The surface that the nanobody came to cover on the bacterial UPF0235 protein ENG29_02130 comprised a strand, the loop that follows it, and one face of a helix leading into the C-terminal tail. It was mostly polar, with acidic and basic side chains and asparagines set among a few nonpolar groups.

Target sequence: MAEVNVRVYPGSAIGSIKEATDTIIRIAIKEQAREGKANRALISFLSKALSIPKSRITIVRGNKSRDKVIRIEALRIEEIINRLNKKMKP

Starting nanobody sequence: QVQLQESGGGLVQPGGSLRLSCAASGTNLGRNYVGWYRQAPGKERELVASIMSTGRISYAESVEGRFTISRDNVKNTLYLQMNSLKPEDTAMYYCRDFRSGSWGQGTQVTVSS

Structure prediction before any mutation:
Amino acid sequence: MAEVNVRVYPGSAIGSIKEATDTIIRIAIKEQAREGKANRALISFLSKALSIPKSRITIVRGNKSRDKVIRIEALRIEEIINRLNKKMKP
Amino acid sequence: QVQLQESGGGLVQPGGSLRLSCAASGTNLGRNYVGWYRQAPGKERELVASIMSTGRISYAESVEGRFTISRDNVKNTLYLQMNSLKPEDTAMYYCRDFRSGSWGQGTQVTVSS
Repeated sequence: MAEVNVRVYPGSAIGSIKEATDTIIRIAIKEQAREGKANRALISFLSKALSIPKSRITIVRGNKSRDKVIRIEALRIEEIINRLNKKMKP
Repeated sequence: QVQLQESGGGLVQPGGSLRLSCAASGTNLGRNYVGWYRQAPGKERELVASIMSTGRISYAESVEGRFTISRDNVKNTLYLQMNSLKPEDTAMYYCRDFRSGSWGQGTQVTVSS
């Protein structure tokens, strides 16, 4: 399992991965910066991007912040970053 | 701003060797998560080798033991030494700086008798 630092950019025109490295993952989402809505959208986005169930994705810090620490079960950080970068087409 | 330029590709026989280079400007490869991807015709890009910000190196299983990633921080250049090349290694090879998300234009490696 891995814990990753995520910066969320809510209220964007389109959901996308802006950056995915071992130090930071930057994700734009369409939903507004209301804690419950943005958090659910982020988990759904990551679940789809990583091809894992939502139950493997937990916000462990920063529920009310754009800067979050997210725990992802059953994936090493190398594979997390690889999968996210595949979604960031050249 | 950020520029990545791959070189060193070419045509080589099975069992041969090539060394790819990626010269960078506008970013610091020595501190960033960096890596090499490849894309064969009709396939998605796949990560081949990487160096994390911590310095940890990782290889795809298909190339482990044959490829070596390294970098020269003075020249700000990333390398991929490819030994024991096989026809299935034929692909366009891309350098990536994960911090900026930049790609180079790629360098072609063709392994064929």

Residues are numbered sequentially along each chain, not by an antibody scheme. On the target, the strand ran from S16 to T21, with D22 and T23 in the next loop. R76 lay just before the helix, which presented E78, I81, N82, N85 and K86, and the tail supplied M88, K89 and P90.

Every structure and outcome here was computed, and nothing was measured. Each step was made on the running best and compared with it, beginning with the starting nanobody, which could not be placed on the target with confidence.

## Step 1: position 96

Changing R to K at position 96, in CDR3, was predicted to be neutral. The lysine lay against the target's N85 and hydrogen-bonded to it, whereas the arginine had no reliable placement for comparison. That contact brought no clear advantage here, and the starting design remained the running best.

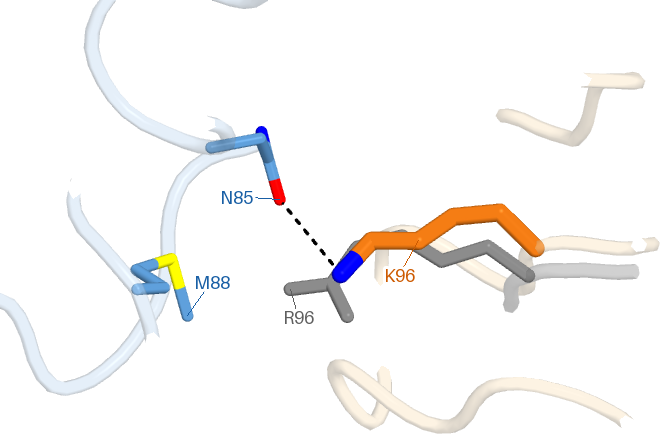
R to K at position 96, with the old side chain in gray, the new one in orange, and target residues N85 and M88 in blue. Here and below, any dashes link polar atoms that lie close in one sampled model; the text goes by what most predictions agree on, which may be fewer bonds.

## Step 2: position 52

With M to S at position 52, in CDR2, the design scored about level with the running best. The methionine's contacts were uncertain, and the small, polar serine only grazed the target's D22, probably offering too little surface to matter. The change was not kept.

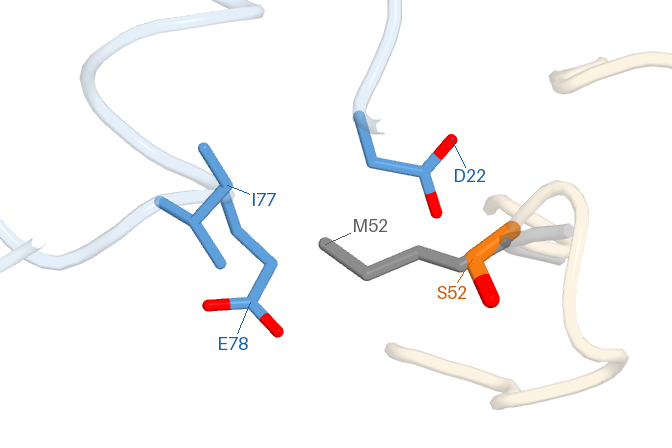
M to S at position 52, shown with target residues D22, I77 and E78.

## Step 3: position 53

Changing S to F at position 53, also in CDR2, was predicted to impair binding. Neither version had a dependable placement on the target, so contacts could not explain why an aromatic ring fared worse than a small hydroxyl. Serine stayed.

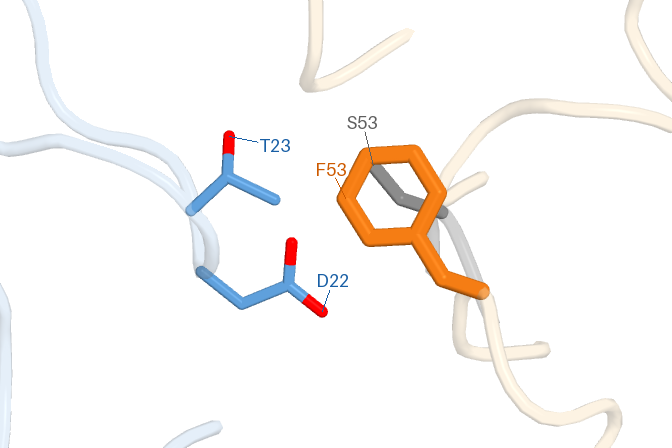
S to F at position 53, shown with target residues D22 and T23.

## Step 4: position 58

Predicted affinity hardly moved after S to K at position 58, in CDR2. The change added a long, positively charged side chain, but the binding mode was unresolved both before and after, and the starting design was retained.

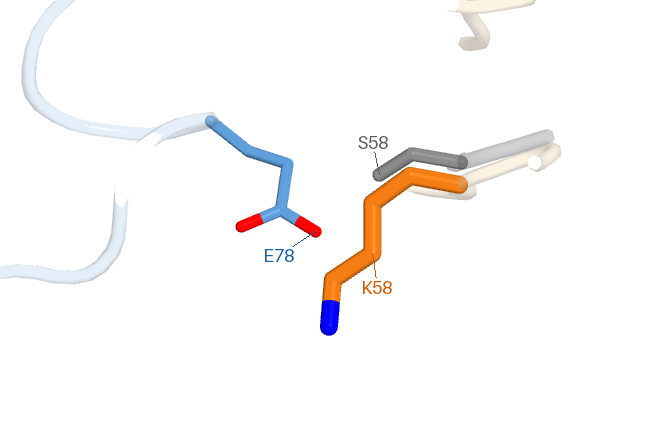
S to K at position 58, shown with target residue E78.

## Step 5: position 98

Changing F to G at position 98, in CDR3, raised predicted affinity. The nanobody, previously without a reliable position, now had a hydrogen bond between the backbone of its G98 and that of the target's A20. Such a bond requires the main chains to come close, and glycine, lacking a side chain, plausibly allowed this approach to the target strand. The variant became the running best.

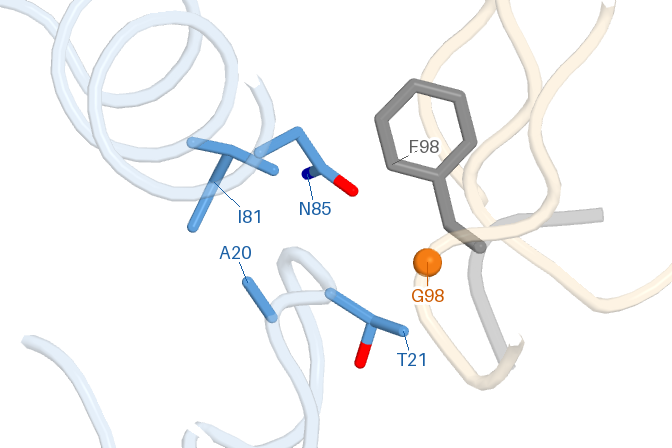
F to G at position 98, shown with target residues A20, T21, I81 and N85.

## Step 6: positions 98 and 101

Two CDR3 changes, G to F at position 98 and G to S at position 101, were together predicted to be deleterious. Beforehand, G98 had bonded to the target's A20 and G101 had brushed the target's K89 and P90. Afterward, the complex could not be modelled confidently. Step 5 made the returning phenylalanine the likelier cause, although the serine's effect was not isolated. Both changes were discarded.

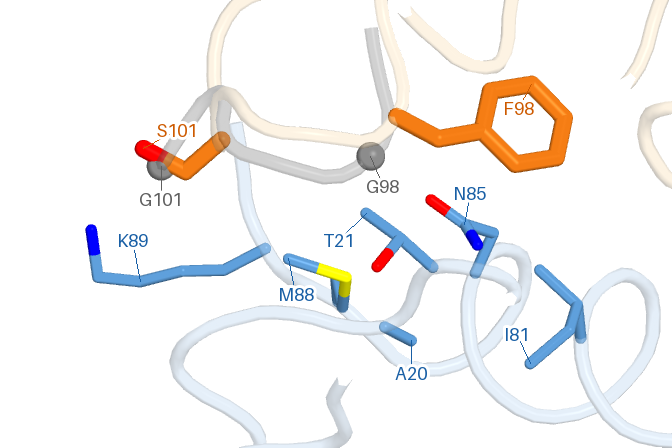
G to F at position 98 and G to S at position 101, shown with target residues A20, T21, I81, N85, M88 and K89.

## Step 7: position 96

R to K at position 96, now made alongside G98, was predicted to improve binding. Arginine had rested against the target's N85 and M88, while lysine both touched N85 and hydrogen-bonded to it. Elsewhere, the binder's Y37 gained a hydrogen bond to the target's N82 as the binder's Y33 lost its own, and the binder's R56 lost contact with the target's E78.

The shorter lysine may have placed its amino group better for the asparagine's carbonyl oxygen. Since the same change was neutral in step 1, its value apparently depended on glycine at position 98. K96 was carried forward.

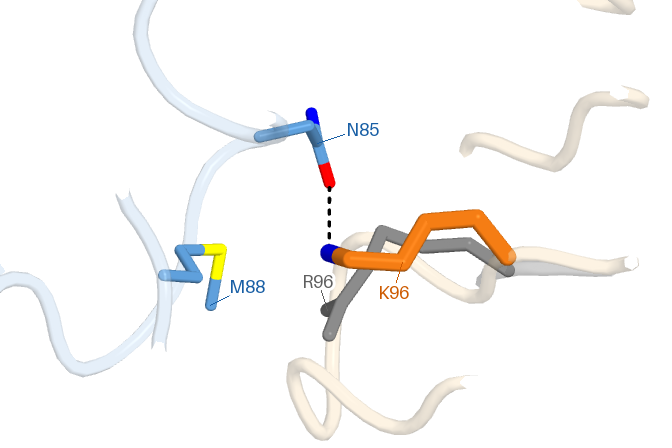
R to K at position 96, shown with target residues N85 and M88.

## Step 8: position 98

Predicted affinity fell sharply with G to L at position 98. A model with a backbone bond to the target's A20 gave way to one with no trustworthy binding mode. Leucine and phenylalanine had now both fared worse than glycine, suggesting either little room beside the strand or a need for glycine's flexible backbone. G98 stayed.

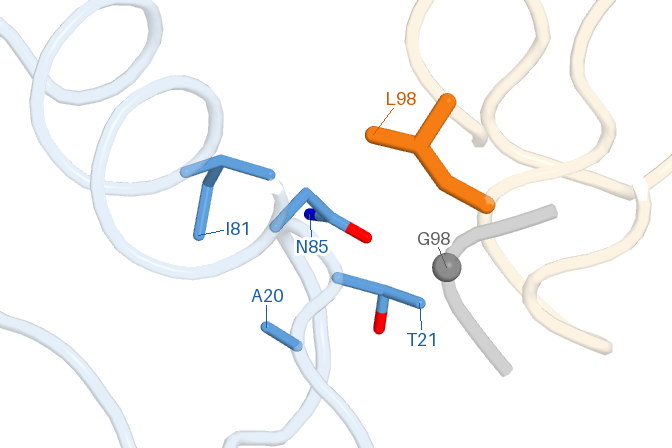
G to L at position 98, shown with target residues A20, T21, I81 and N85.

## Step 9: position 52

Changing M to H at position 52 left predicted affinity about the same. Histidine preserved methionine's contacts with the target's D22 and E78 and added a hydrogen bond to D22, but the binder's Y37 lost its bond to the target's N82. Gain and loss may have offset each other, and methionine was retained.

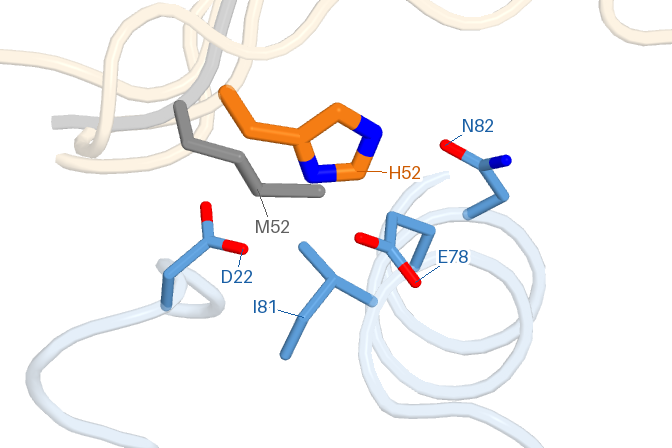
M to H at position 52, shown with target residues D22, E78, I81 and N82.

## Step 10: position 99

R to Y at position 99, in CDR3, was predicted to be neutral. Both side chains lay against the target's E19. Arginine is a natural partner for glutamate, yet uncharged tyrosine served about as well, suggesting that the charge was not essential here. The running best kept R99.

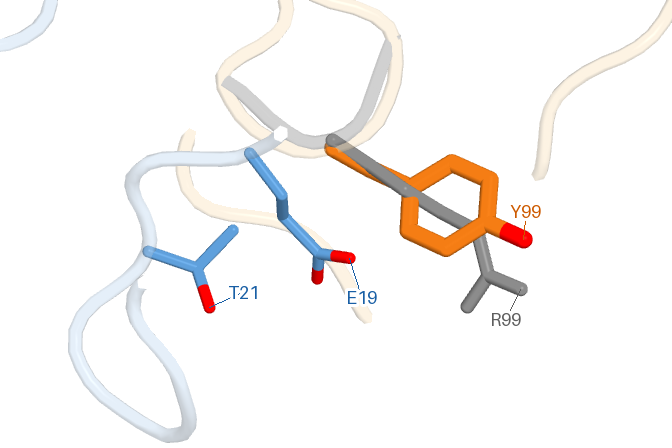
R to Y at position 99, shown with target residues E19 and T21.

## Step 11: positions 52 and 101

A variant combining M to F at position 52 with G to R at position 101 was predicted to bind more tightly. Phenylalanine kept the contacts with the target's D22 and E78 and also reached I81, a nonpolar partner suited to its ring. Where glycine had only skimmed the target's M88, K89 and P90, the long arginine settled against them and reached K18 on the strand.

Around the target's N82, the binder's Y33 and S50 gained hydrogen bonds, and the binder's Y37 switched its bond from the asparagine's side chain to its backbone. Both changes were carried forward, though neither could be credited alone.

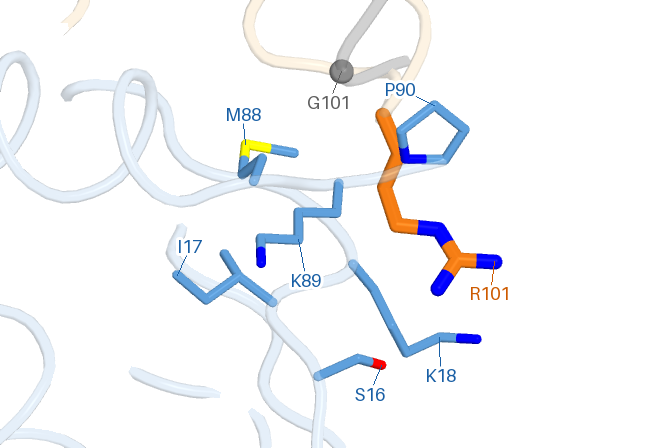
G to R at position 101, shown with target residues S16, I17, K18, M88, K89 and P90.

## Step 12: position 53

Changing S to I at position 53 was predicted to be beneficial. Serine had hydrogen-bonded to the target's D22 through both its side chain and its backbone. Isoleucine kept the backbone bond and nestled against the target's T21, D22 and T23, while the backbone of the binder's T54 gained a bond to D22.

With the main chain satisfying the aspartate, the hydroxyl was apparently dispensable. A compact branched group may have fitted this loop better than the phenylalanine of step 3, although that was tested in a different background. I53 joined the running best.

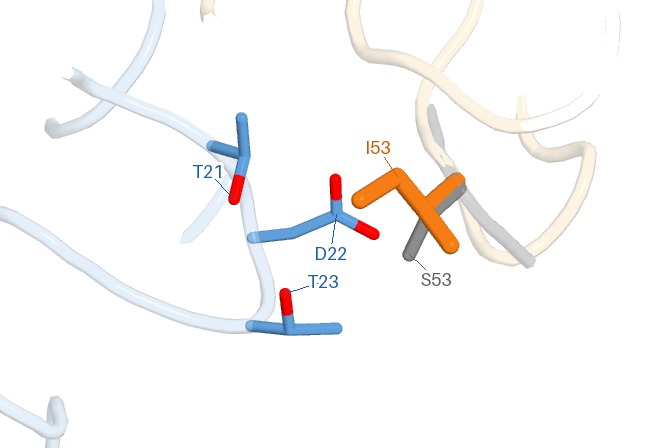
S to I at position 53, shown with target residues T21, D22 and T23.

## Step 13: position 33

With Y to S at position 33, in CDR1, the design scored far below the running best. Tyrosine had spanned the target's strand and helix, touching T21, I81 and N85 and hydrogen-bonding to N82. Serine instead bonded to the backbone of the target's T23 in an altered pose. The binder's K96 also lost its bond to target N85, and the binder's R101 left target I17. These wider losses suggested that the ring had helped orient the whole nanobody, and Y33 stayed.

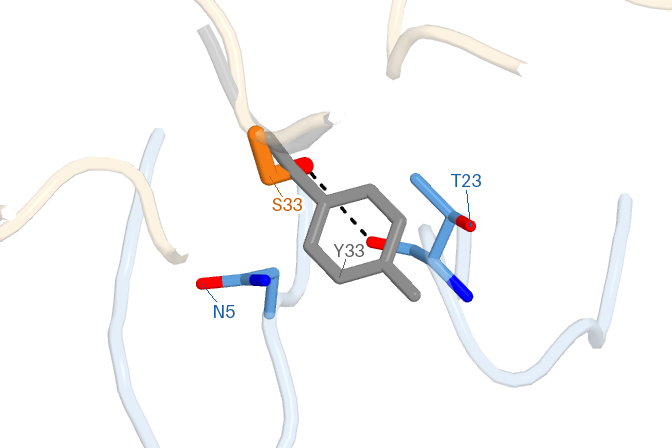
Y to S at position 33, with the old binder laid onto the new pose and target residues N5 and T23 drawn.

## Step 14: positions 33 and 53

Y to N at position 33 together with I to W at position 53 was predicted to impair binding severely. Tyrosine had bridged the target's strand and helix, and isoleucine had covered target residues T21 to T23, but the variant had no reliable placement. Either the lost ring at position 33 or the added bulk at position 53 could have been responsible. Neither change was kept.

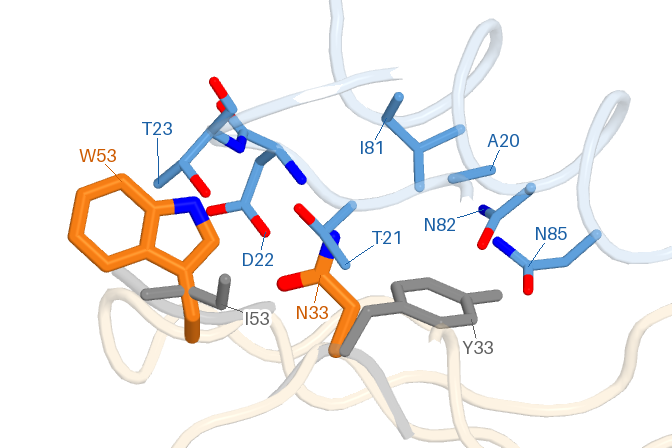
Y to N at position 33 and I to W at position 53, laid onto the earlier design's pose, with target residues A20 to T23, I81, N82 and N85.

## Step 15: position 97

Predicted affinity rose with D to E at position 97, in CDR3. Both acids made only glancing contact with the target's N85. The one new feature, the binder's R56 approaching the target's R76, brought like charges together and would ordinarily be unfavorable. The contacts therefore did not explain the gain, but E97 was carried forward.

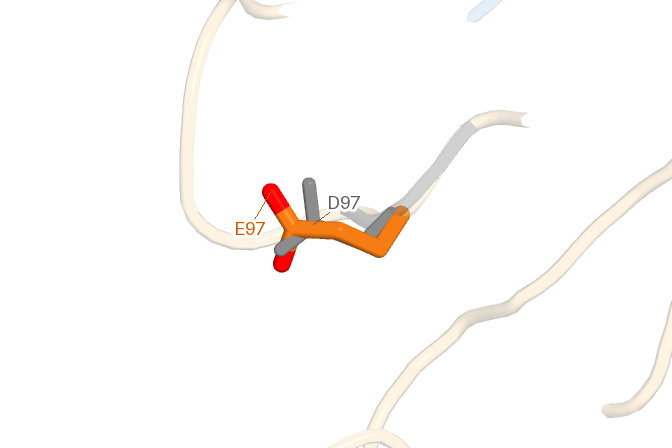
D to E at position 97, with no target residue close enough to be drawn.

## Step 16: position 96

After K to L at position 96, the nanobody was predicted to bind far more weakly. Leucine touched the target's N85 and M88 but could not reproduce lysine's hydrogen bond to N85. The binder's Y33 and S50 lost their bonds to target N82, and Y33 also drew away from N85.

New hydrogen bonds from binder Y37 to target N82 and from binder R101 to the backbone of target I17 did not compensate, nor did R101 reaching target E19. Lysine's polar tip probably helped hold the network along the helix together, and it was retained.

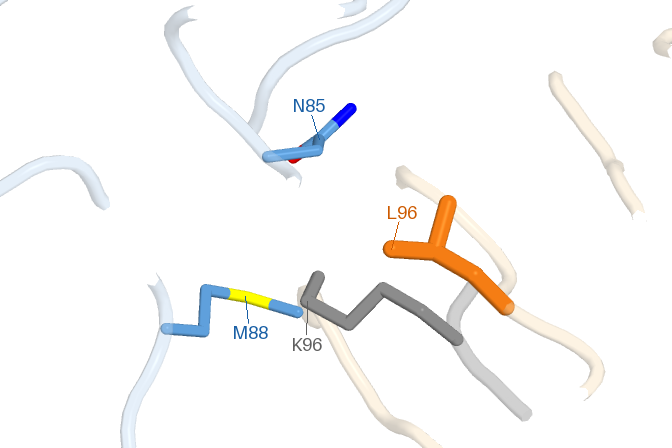
K to L at position 96, shown with target residues N85 and M88.

## Step 17: position 33

Y to N at position 33, made alone, was predicted to be strongly deleterious. Tyrosine had contacted the target's T21, I81, N82 and N85, with a hydrogen bond to N82, whereas asparagine left the binding mode unresolved. This change was thus sufficient for a loss like that of step 14, leaving tryptophan's role there unknown. Like serine, asparagine could offer hydrogen bonds but presumably lacked the ring's reach and surface. Y33 stayed.

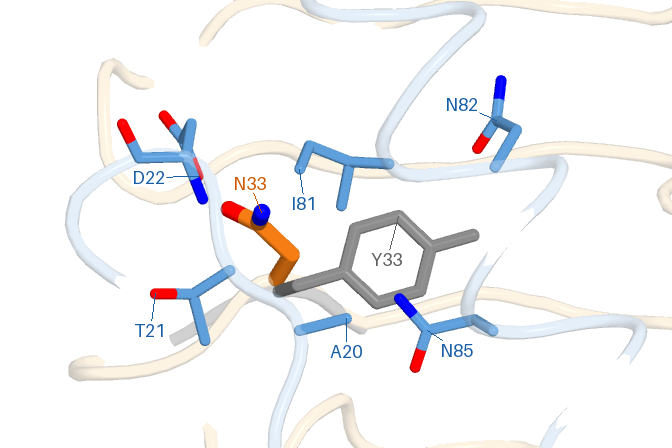
Y to N at position 33, laid onto the earlier design's pose, with target residues A20, T21, D22, I81, N82 and N85.

## Step 18: position 97

Changing E to Y at position 97 made predicted affinity fall steeply. Tyrosine, like glutamate, scarcely reached the target's N85, so the contacts offered no explanation. An effect on the shape of CDR3 was possible but not shown. The running best kept E97.

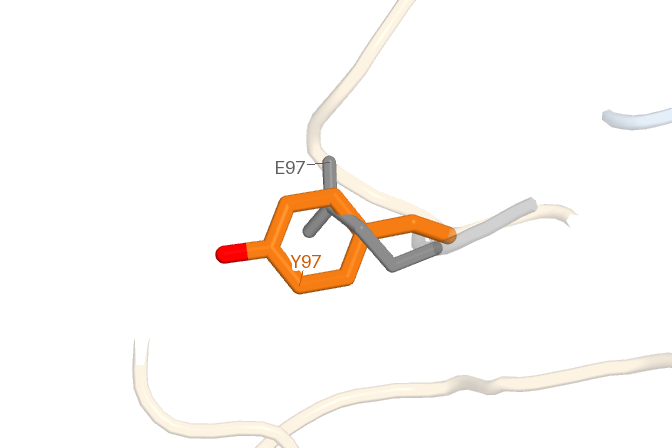
E to Y at position 97, with no target residue close enough to be drawn.

## The resulting design

The best design overall emerged from step 15. It scored far above the start and had a confidently predicted interface, having acquired F52, I53, K96, E97, G98 and R101.

Final nanobody sequence: QVQLQESGGGLVQPGGSLRLSCAASGTNLGRNYVGWYRQAPGKERELVASIFITGRISYAESVEGRFTISRDNVKNTLYLQMNSLKPEDTAMYYCKEGRSRSWGQGTQVTVSS

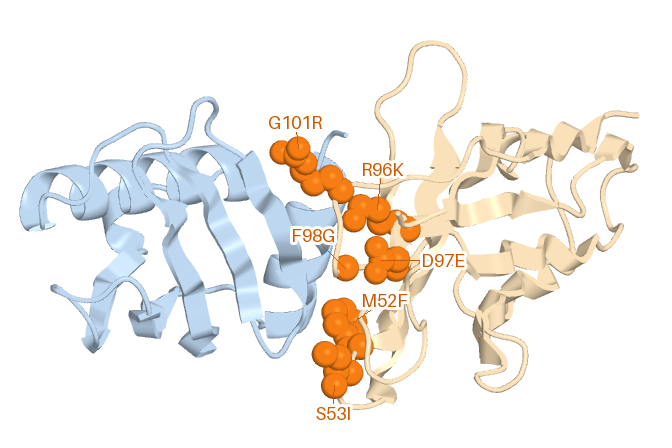
The whole final complex, with the target in pale blue, the binder in pale orange, and side chains that differ from the start as orange spheres.

Against the target's helix, the predictions favored a binder with tyrosine at position 33, covering target I81 and bonding to N82, and lysine at position 96, bonding to target N85. Along the strand and loop, they favored glycine at position 98 for backbone pairing with target A20, and isoleucine at position 53, with the binder's main chain engaging target D22. Phenylalanine at position 52 and arginine at position 101 were favored as a pair, extending coverage of the helix and tail. Glutamate was preferred at position 97 for unclear reasons, while position 99 accepted arginine or tyrosine.

Several untested binder residues completed the modelled interface: Y37, L47 and S50 met target N82, R56 formed a salt bridge with target E78, and W103 lay against target K86 and the tail.

The predictions argued against small polar residues at position 33, leucine at position 96, tyrosine at position 97, bulky side chains at position 98 and, less certainly, large aromatics at position 53. Overall, they favored a close backbone approach to the strand, hydrogen-bonding partners for the helix's asparagines, and a tyrosine ring bridging the two.